# An antibody Fv against a DUF1292 domain-containing protein

The target is a DUF1292 domain-containing protein from Tissierellia, possibly just one domain of it. Every structure and effect on binding described here comes from computation, not experiment.

Target sequence: MPEKHIFYDALGNEIEFVVKAKFNFDDQEYVALLPAKEIDALTYILKIEMNDDGEEVLVHVDDEELEEATDIYEEIIKNHLQ

Starting design: VH: QVQLQESGPGLVKPSETLSLTCTVSGGSTKYGLVYWGWIRQPPGKGLEWIGSIYQIGSTSYNPSLKSRVTISVDTSKNQFSLKMNSMTAADTAVYYCARGYYYFRSSSNFLLSVYLKYWGQGTLVTVSS VL: QSALTQPPSVSGAPGQRVAISCTGSSANIGAGNAVHWYQQLPRTAPKLLIYGNSRRPSGVPDRFSGSQSGTSASLVITGLQPEDEADYFCQSFDVNQPATVFGTGTKVTVL

In silico complex, binder last:
């Protein structure tokens, strides 16, 4: 079964993601997430960090860093298709 | 780099509808998760959130404005819009569009938090006869 | 609608430390919702200063720091500079309204 993450939107609706990939680059950990219940959903890449309370958080990847993470992710999915 | 620019009329008559458009340029990254919002600031006063379109999740509006506000997005044009009906003098303000990002906690209910990284320059809208 | 409460103003001499409080409730900051901070220089748009309670975006000096405890948050400016004279706003999410809520704003004056 694919790994899943659940969070809640601003109105309290449950949003379910399927984890497409987890990968590391330059001592940072990334996750690629696909919304599980939306038609034509897009994949999103977020960064996994630790907050001051020692809790994992998913945060935005700045545009330049995201380009690098995108290249790595696309290489991962390309290798799985071959 | 992301840049935002508000456009629309600077003067609106009482009872009429305000219509603003925000054009977004730059920052075309394939796997980015983004948020679009409208905020206003009456002269000399604080910031008031008007409403938001979430790329994932539901469109959300300030409850005090909800009955007269509509926000929409046209992703093919990199634009999002604000319409606000029944304008009054109390709606005179600088109107900002903003692009924001999500901050998720992995273990907590209501993980959704949004911060506004890019702001337009703002456009003054005056409601006067 | 209720806002997050901030002092209307704080002041300090160059080089000093100032702190700006942001007081919320169990429905927003106390619900575990992150606090974000914005700096607004005169006649300009707000600029993101702190996100996720304590994180600095690229380009924000480390003399700006944020923290959260209970139902409140704090922005601290150390080594106060003349260019820090601005309005500062906190922001969180209120689960009961529901709504994005801003603080009432604090003017920092450099003496």
């Amino acid at each position: 079964m694919p790994e899943k993450h659940i969070f809640y939107d601003a109105l309290g609706n449950e949003i379910e993601f399927v984890v497409k990939a987890k990968f590391n680059f330059d001592d940072q950990e990334y996750v690629a997430l696909l919304p599980a219940k939306e038609i034509d959903a897009l994949t999103y890449i977020l960064k996994i960090e630790m907050n001051d309370d020692g809790e994992e958080v998913l945060v935005h990847v700045d545009d330049e860093e995201l380009e690098e993470a995108t290249d790595i992710y696309e290489e991962i999915i390309k290798n799985h298709l071959q | 780099q992301v840049q935002l620019q508000e456009s629309g009329p600077g003067l609106v008559k009482p009872s009429e509808t305000l219509s603003l458009t925000c054009t977004v340029s730059g920052g075309s990254t394939k796997y980015g998760l983004v948020y679009w919002g409208w905020i206003r600031q009456p002269p000399g006063k604080g910031l008031e959130w008007i409403g938001s379109i979430y790329q994932i999740g539901s469109t959300s509006y300030n409850p005090s404005l909800k009955s007269r506000v509509t926000i929409s997005v046209d992703t093919s044009k990199n634009q999002f819009s604000l319409k606000m009906n029944s304008m009054t003098a109390a709606d005179t303000a600088v109107y900002y569009c903003a692009r924001g990002y999500y901050y998720f906690r992995s273990s907590s209910n209501f993980l959704l938090s949004v911060y506004l990284k890019y702001w337009g320059q703002g456009t003054l809208v005056t409601v006067s006869s | 609608q209720s806002a997050l409460t901030q002092p209307p103003s704080v002041s300090g001499a160059p080089g000093q430390r100032v702190a700006i409080s942001c007081t919320g409730s169990s429905a927003n900051i106390g619900a575990g919702n992150a606090v974000h901070w914005y700096q607004q220089l005169p006649r300009t748009a707000p600029k993101l200063l702190i996100y996720g309670n304590s994180r600095r975006p690229s380009g924000v000096p480390d003399r700006f720091s944020g923290s959260q405890s209970g139902t409140s948050a704090s922005l601290v400016i150390t080594g106060l500079q003349p260019e820090d004279e601005a309005d500062y706003f906190c922001q969180s999410f209120d689960v009961n309204q529901p709504a994005t809520v801003f603080g009432t704003g604090t003017k920092v004056t450099v003496l």

Heavy- and light-chain residues carry the prefixes H: and L:, target residues carry none, and numbering is sequential along each chain.

The heavy chain makes most of the starting interface. CDR-H3 runs along the target strand bearing Glu55 to Val59, pairing backbones with Glu56 and Leu58. In CDR-H1, H:Tyr31 lies against Ile45 and the helix carrying Thr70, Tyr73 and Glu74. CDR-H2 covers Ala10, Leu11, Ile15 and Tyr44, while the light chain reaches Ala10, Glu49 and Asp52. Each variant is made from, and compared with, the best design so far, called the working design.

## CDR-H2 beside Leu11

Predicted binding after H:S60A is about the same. The serine rests against Leu11 in a target loop, and alanine only grazes it. This contact seems to contribute little, and serine stays.

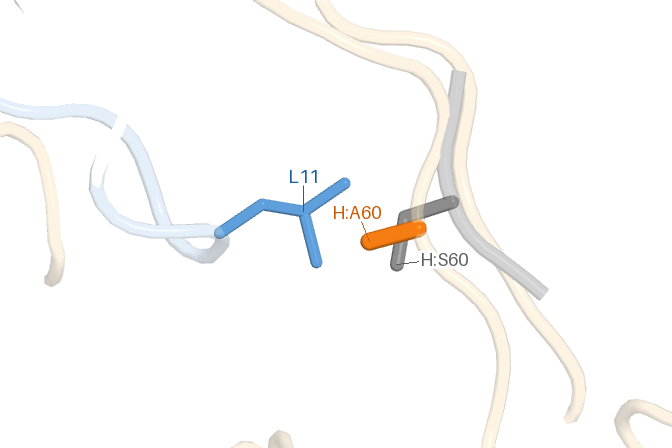
H:S60A beside Leu11, with the old side chain gray, the new one orange and target residues blue. Here and below, any dashes link polar atoms that lie close in one sampled model; a bond that most other predictions lack is treated as absent in the text.

## CDR-H3 along the Glu55 to Val59 strand

Swap in H:S106H and the binder is predicted to bind much like the working design. Histidine keeps the backbone pairing with Glu56 and reaches His5, but gives up the serine's additional hydrogen bond to the Glu56 backbone. Gain and loss may cancel, and the replacement is not kept.

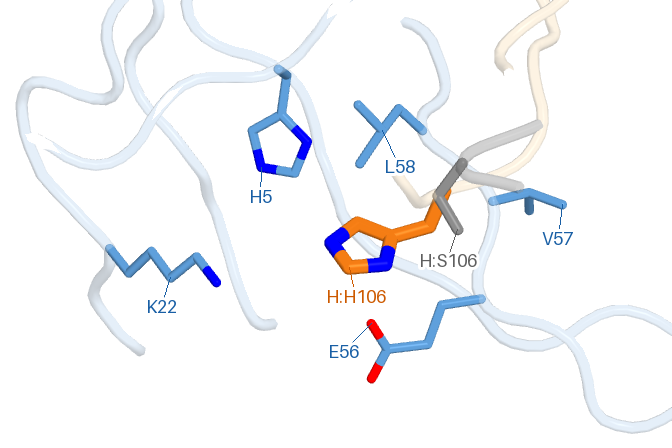
H:S106H with His5, Glu56, Val57 and Leu58.

Here is what H:F104I does: it raises predicted affinity. Phenylalanine lies against Phe7, Leu46 and Leu58. Isoleucine lets go of Leu46 but keeps the others, along with the backbone pairing to Leu58. Nearby, H:Asn109 gains contact with Phe7 and a backbone hydrogen bond to Tyr8. A smaller, β-branched side chain suits strand pairing and may let the loop settle more closely. This becomes the working design.

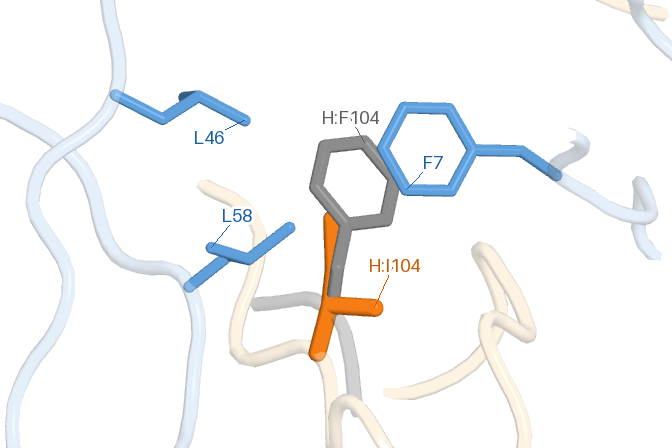
H:F104I with Phe7, Leu46 and Leu58.

Once H:R105Y is introduced, the modelled interaction strengthens greatly. Arginine forms a salt bridge with Glu55, whereas tyrosine lies across both Glu55 and Val57, and neighbouring H:Tyr103 gains a hydrogen bond to Asn51. Covering the strand with a ring appears to be worth more than the charge pair, even on this acidic target. The replacement is carried forward, although H:Lys30 loses its salt bridge to Glu74.

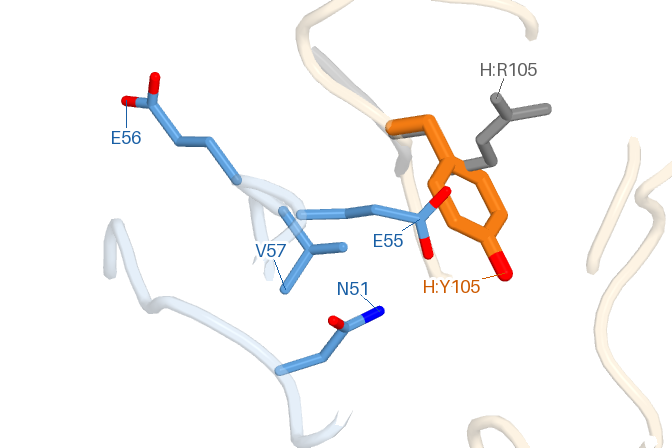
H:R105Y with Asn51, Glu55, Glu56 and Val57.

## CDR-H1 facing Asp63 and Leu66

With H:G32K, predicted binding deteriorates against the working design. Glycine hardly meets Tyr44, while lysine reaches His60 and Leu66 and forms a salt bridge with Asp63. The link from H:Lys30 to Glu74 returns, but H:Leu33 leaves Phe7 and H:Tyr54 leaves Ile15. These mixed changes do not clearly explain the loss, and the variant is dropped.

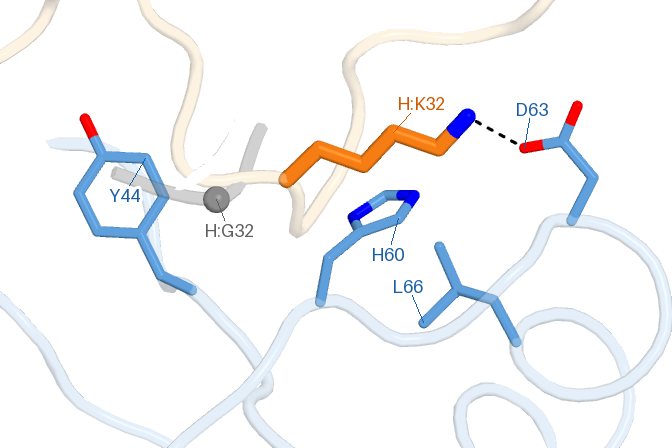
H:G32K with Tyr44, His60, Asp63 and Leu66.

## CDR-H3 at Phe7, Tyr8 and His60

What H:N109P does to predicted binding is weaken it. Asparagine hydrogen-bonds to His5 and lies against His5 and Phe7. Proline keeps Phe7 and the backbone bond to Tyr8 but loses His5. The missing polar group, or the stiffer backbone, may be the cost. Asparagine stays.

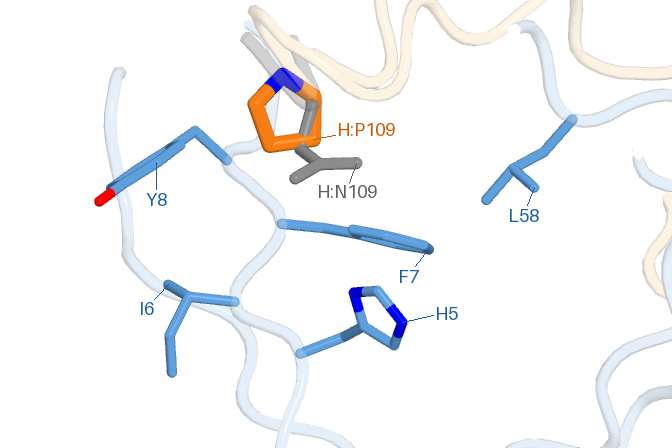
H:N109P with His5, Phe7 and Tyr8.

Predicted binding after H:Y101R is far weaker. Tyrosine rests on His60, and with arginine no reliable arrangement of the complex emerges, so there are no new contacts to interpret. A flexible, charged side chain may be a poor substitute for a ring here. Tyrosine is retained.

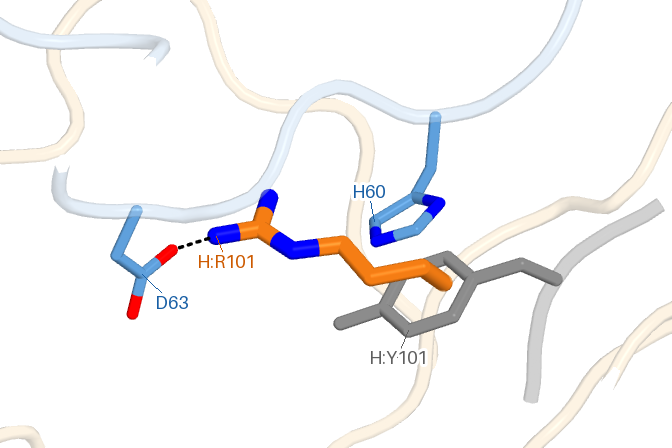
H:Y101R with His60 and Asp63.

## Across the heavy-chain loops

Swap in H:Y31N/S58K/Y103F and the binder ends up far weaker in the prediction. In the working design, H:Tyr31 only brushes Tyr44, H:Ser58 hydrogen-bonds to Asp9 and Asn13, and H:Tyr103 bonds to Asn51 while covering Val57 and Val59. Phenylalanine lacks the hydroxyl for that bond, and lysine is much longer than serine. The variant cannot be placed with confidence, however, and no single replacement can be blamed. All are discarded.

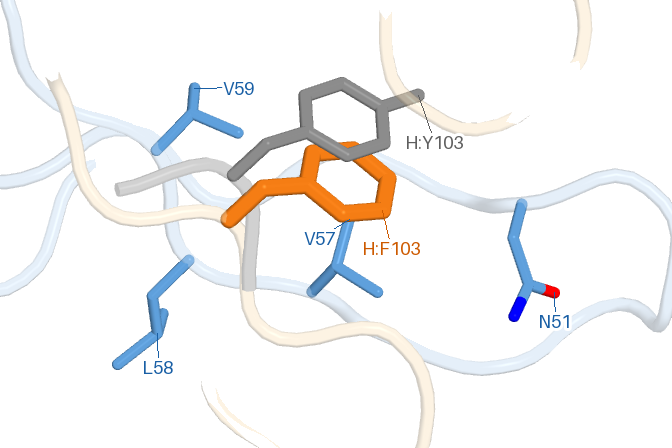
H:Y103F with Asn51, Val57, Leu58 and Val59.

Here is what H:Y101N/S108D/L111D does: it sharply lowers predicted affinity. H:Asn101 keeps contact with His60 and adds a hydrogen bond, while position 108 only skims Tyr8 before and after. H:Leu111 lies against Phe7 and Tyr8 and pairs with the Tyr8 backbone, but aspartate almost loses touch. Lost hydrophobic packing and added negative charge against an acidic target are plausible causes, though not separable. The working design stands.

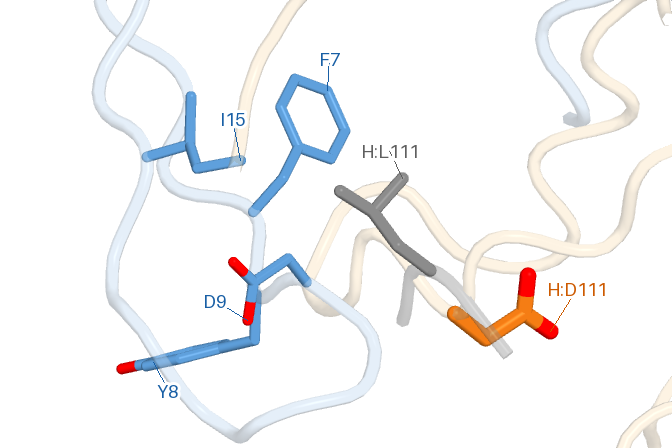
H:L111D with Phe7, Tyr8, Asp9 and Ile15.

Once H:G32K/S60D/S106L is introduced, the predicted interaction strengthens. H:Lys32 again reaches His60, Asp63 and Leu66, and position 60 has no lasting contact as either serine or aspartate. H:Leu106 preserves the serine's backbone pairing with Glu56 and extends onto Ile48 and Leu58.

That hydrophobic packing is an attractive explanation, since H:G32K alone was unfavourable, but the leucine is never tried by itself. H:Lys30 and H:Tyr31 also regain their hold on Glu74 and Ile45, yet the same happens in several weaker variants. The whole set enters the working design.

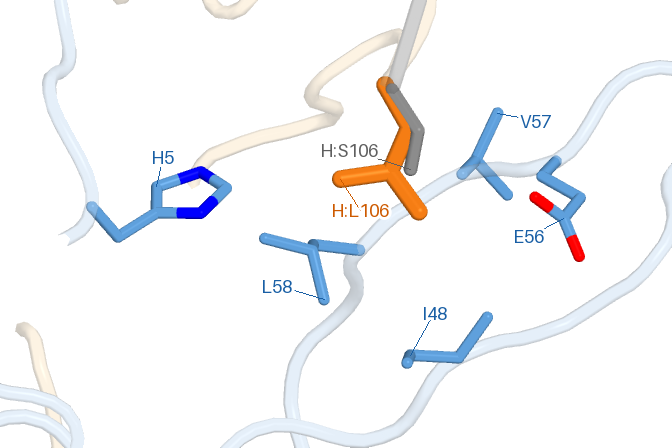
H:S106L with Ile48, Glu56, Val57 and Leu58.

With H:I56Y/Y101L/I104F, predicted binding falls far below that of the working design. Tyrosine at 56 trades the isoleucine's contacts with Pro35, Glu38 and Tyr44 for Ile15, and H:Leu101 still touches His60. H:Phe104 regains Leu46 while H:Asn109 loses His5 and Phe7. This fits the earlier preference for isoleucine at 104, although the other replacements may share the cost. None is kept.

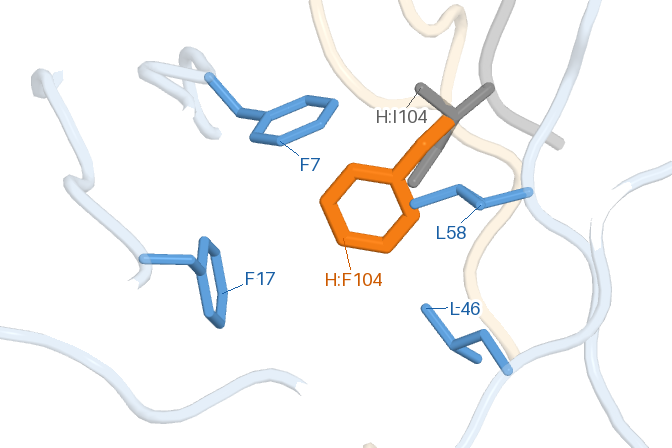
H:I104F with Phe7, Phe17, Leu46 and Leu58.

## CDR-H3 and CDR-L3 around Phe7 to Ala10

What H:Y105H/L111I together with L:F93Y does to predicted binding is weaken it greatly. H:His105 hydrogen-bonds to Glu55 instead of lying across it, and still touches Val57. H:Ile111 keeps Phe7 and the Tyr8 pairing and adds Asp9. L:Tyr93 stays on Ala10 and adds a hydrogen bond to its backbone. H:Asn109 loses His5, but the contacts otherwise give little reason for so large a drop. The variant is set aside.

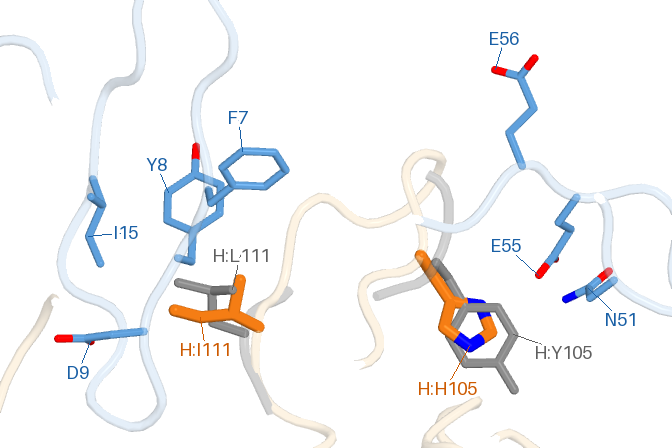
H:L111I and H:Y105H with Phe7, Tyr8, Asp9, Asn51 and Glu55.

Predicted binding after H:L111G is far weaker. Leucine rests on Phe7 and pairs with the Tyr8 backbone, whereas glycine does neither, and H:Asn109 also comes away from His5 and Phe7. Because this replacement is made alone, it suggests that the leucine anchors this stretch of CDR-H3, probably through both packing and a less flexible backbone. Leucine stays.

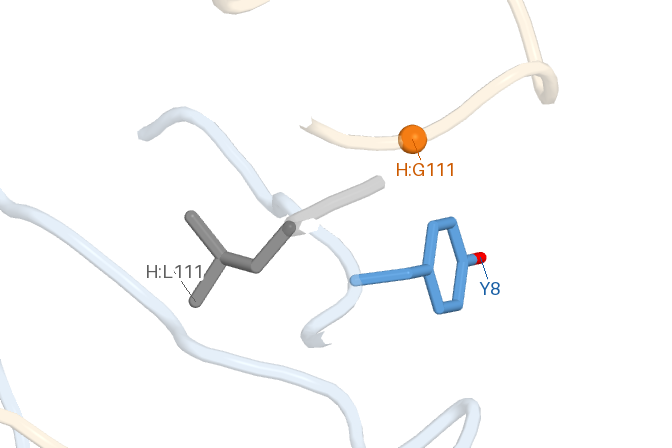
H:L111G near Tyr8, with the old binder laid onto the new pose.

## Around Tyr44, Ile15 and Glu38

Swap in H:L33Q/Y54W/Y105V and the binder is predicted to be much weaker. Like the leucine before it, H:Gln33 touches Tyr44, and it adds Leu66 and hydrogen bonds to His60 and the Ile45 backbone. H:Trp54 keeps Ile15 and adds Asp9, while H:Val105 still meets Glu55 and Val57. The binder shifts on the target, however, and H:Lys30 and H:Tyr31 lose their bonds to Glu74 and Ile45. Local gains may not compensate for the altered fit, and the variant is not adopted.

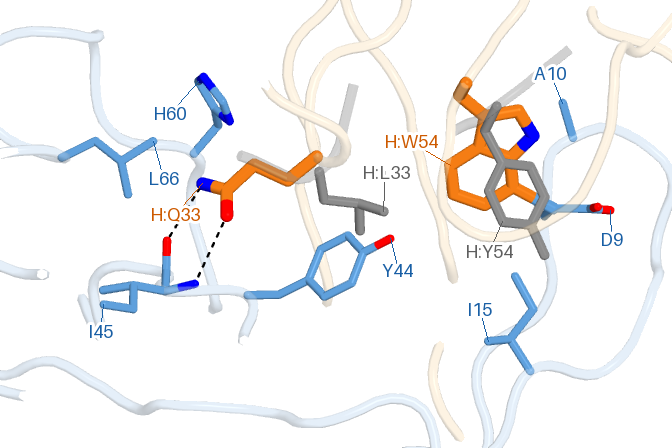
H:L33Q and H:Y54W with Asp9, Ile15, Tyr44, Ile45, His60 and Leu66.

Here is what H:I56H does: it leaves predicted affinity about unchanged. Isoleucine lies against Pro35, Glu38 and Tyr44, while histidine meets only Glu38 and hydrogen-bonds to it. The polar bond seems to offset the lost packing, and isoleucine remains.

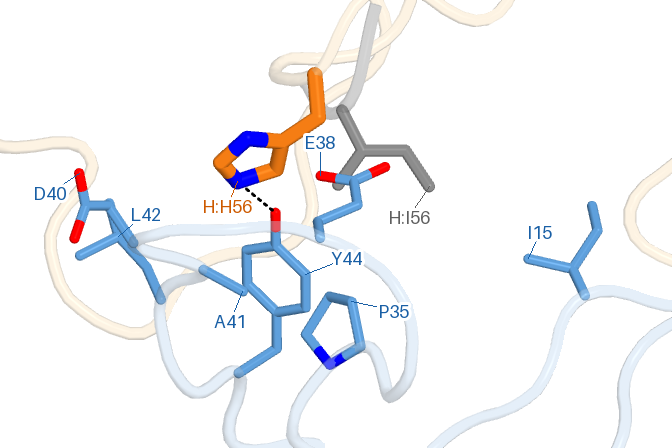
H:I56H with Pro35, Glu38 and Tyr44.

## The whole interface

The best design overall carries H:G32K/S60D/F104I/R105Y/S106L. It is predicted to bind far better than the starting design, with a confidently modelled interface.

Final design: VH: QVQLQESGPGLVKPSETLSLTCTVSGGSTKYKLVYWGWIRQPPGKGLEWIGSIYQIGSTDYNPSLKSRVTISVDTSKNQFSLKMNSMTAADTAVYYCARGYYYIYLSSNFLLSVYLKYWGQGTLVTVSS VL: QSALTQPPSVSGAPGQRVAISCTGSSANIGAGNAVHWYQQLPRTAPKLLIYGNSRRPSGVPDRFSGSQSGTSASLVITGLQPEDEADYFCQSFDVNQPATVFGTGTKVTVL

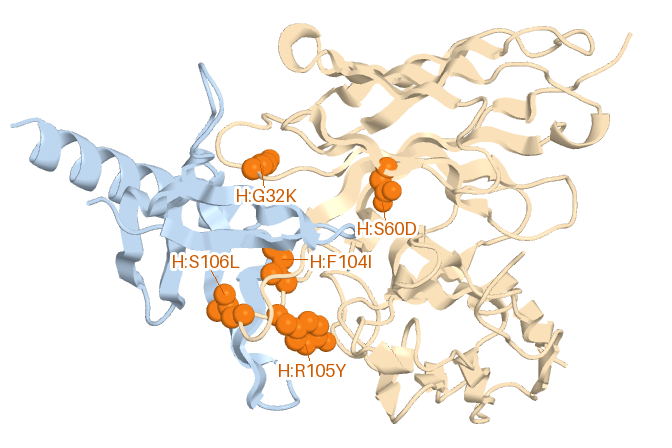
The final complex, with the target pale blue, the binder pale orange and side chains that differ from the start as orange spheres.

The predictions favour a CDR-H3 that pairs its backbone with Tyr8, Glu56 and Leu58 and covers the neighbouring hydrophobic surface. The clearest preferences are isoleucine over phenylalanine at H:104, against Phe7 and Leu58, and tyrosine over arginine at H:105, across Glu55 and Val57. They also support keeping tyrosine at H:101 on His60, asparagine at H:109 beside His5, and leucine at H:111 on Phe7.

Leucine at H:106, reaching Ile48, is favoured only as part of a set with H:Lys32 and H:Asp60. H:Tyr31 and H:Tyr103 make broad contacts in the final model, but their individual worth is untested. Positions H:56 and H:60 tolerate some change.

The predictions argue against glycine at H:111, proline at H:109, arginine at H:101 and lysine at H:32 on its own. On this acidic target, they favour well-fitted hydrophobic and aromatic side chains along the paired strands, while an extra salt bridge or hydrogen bond is no assurance of improvement.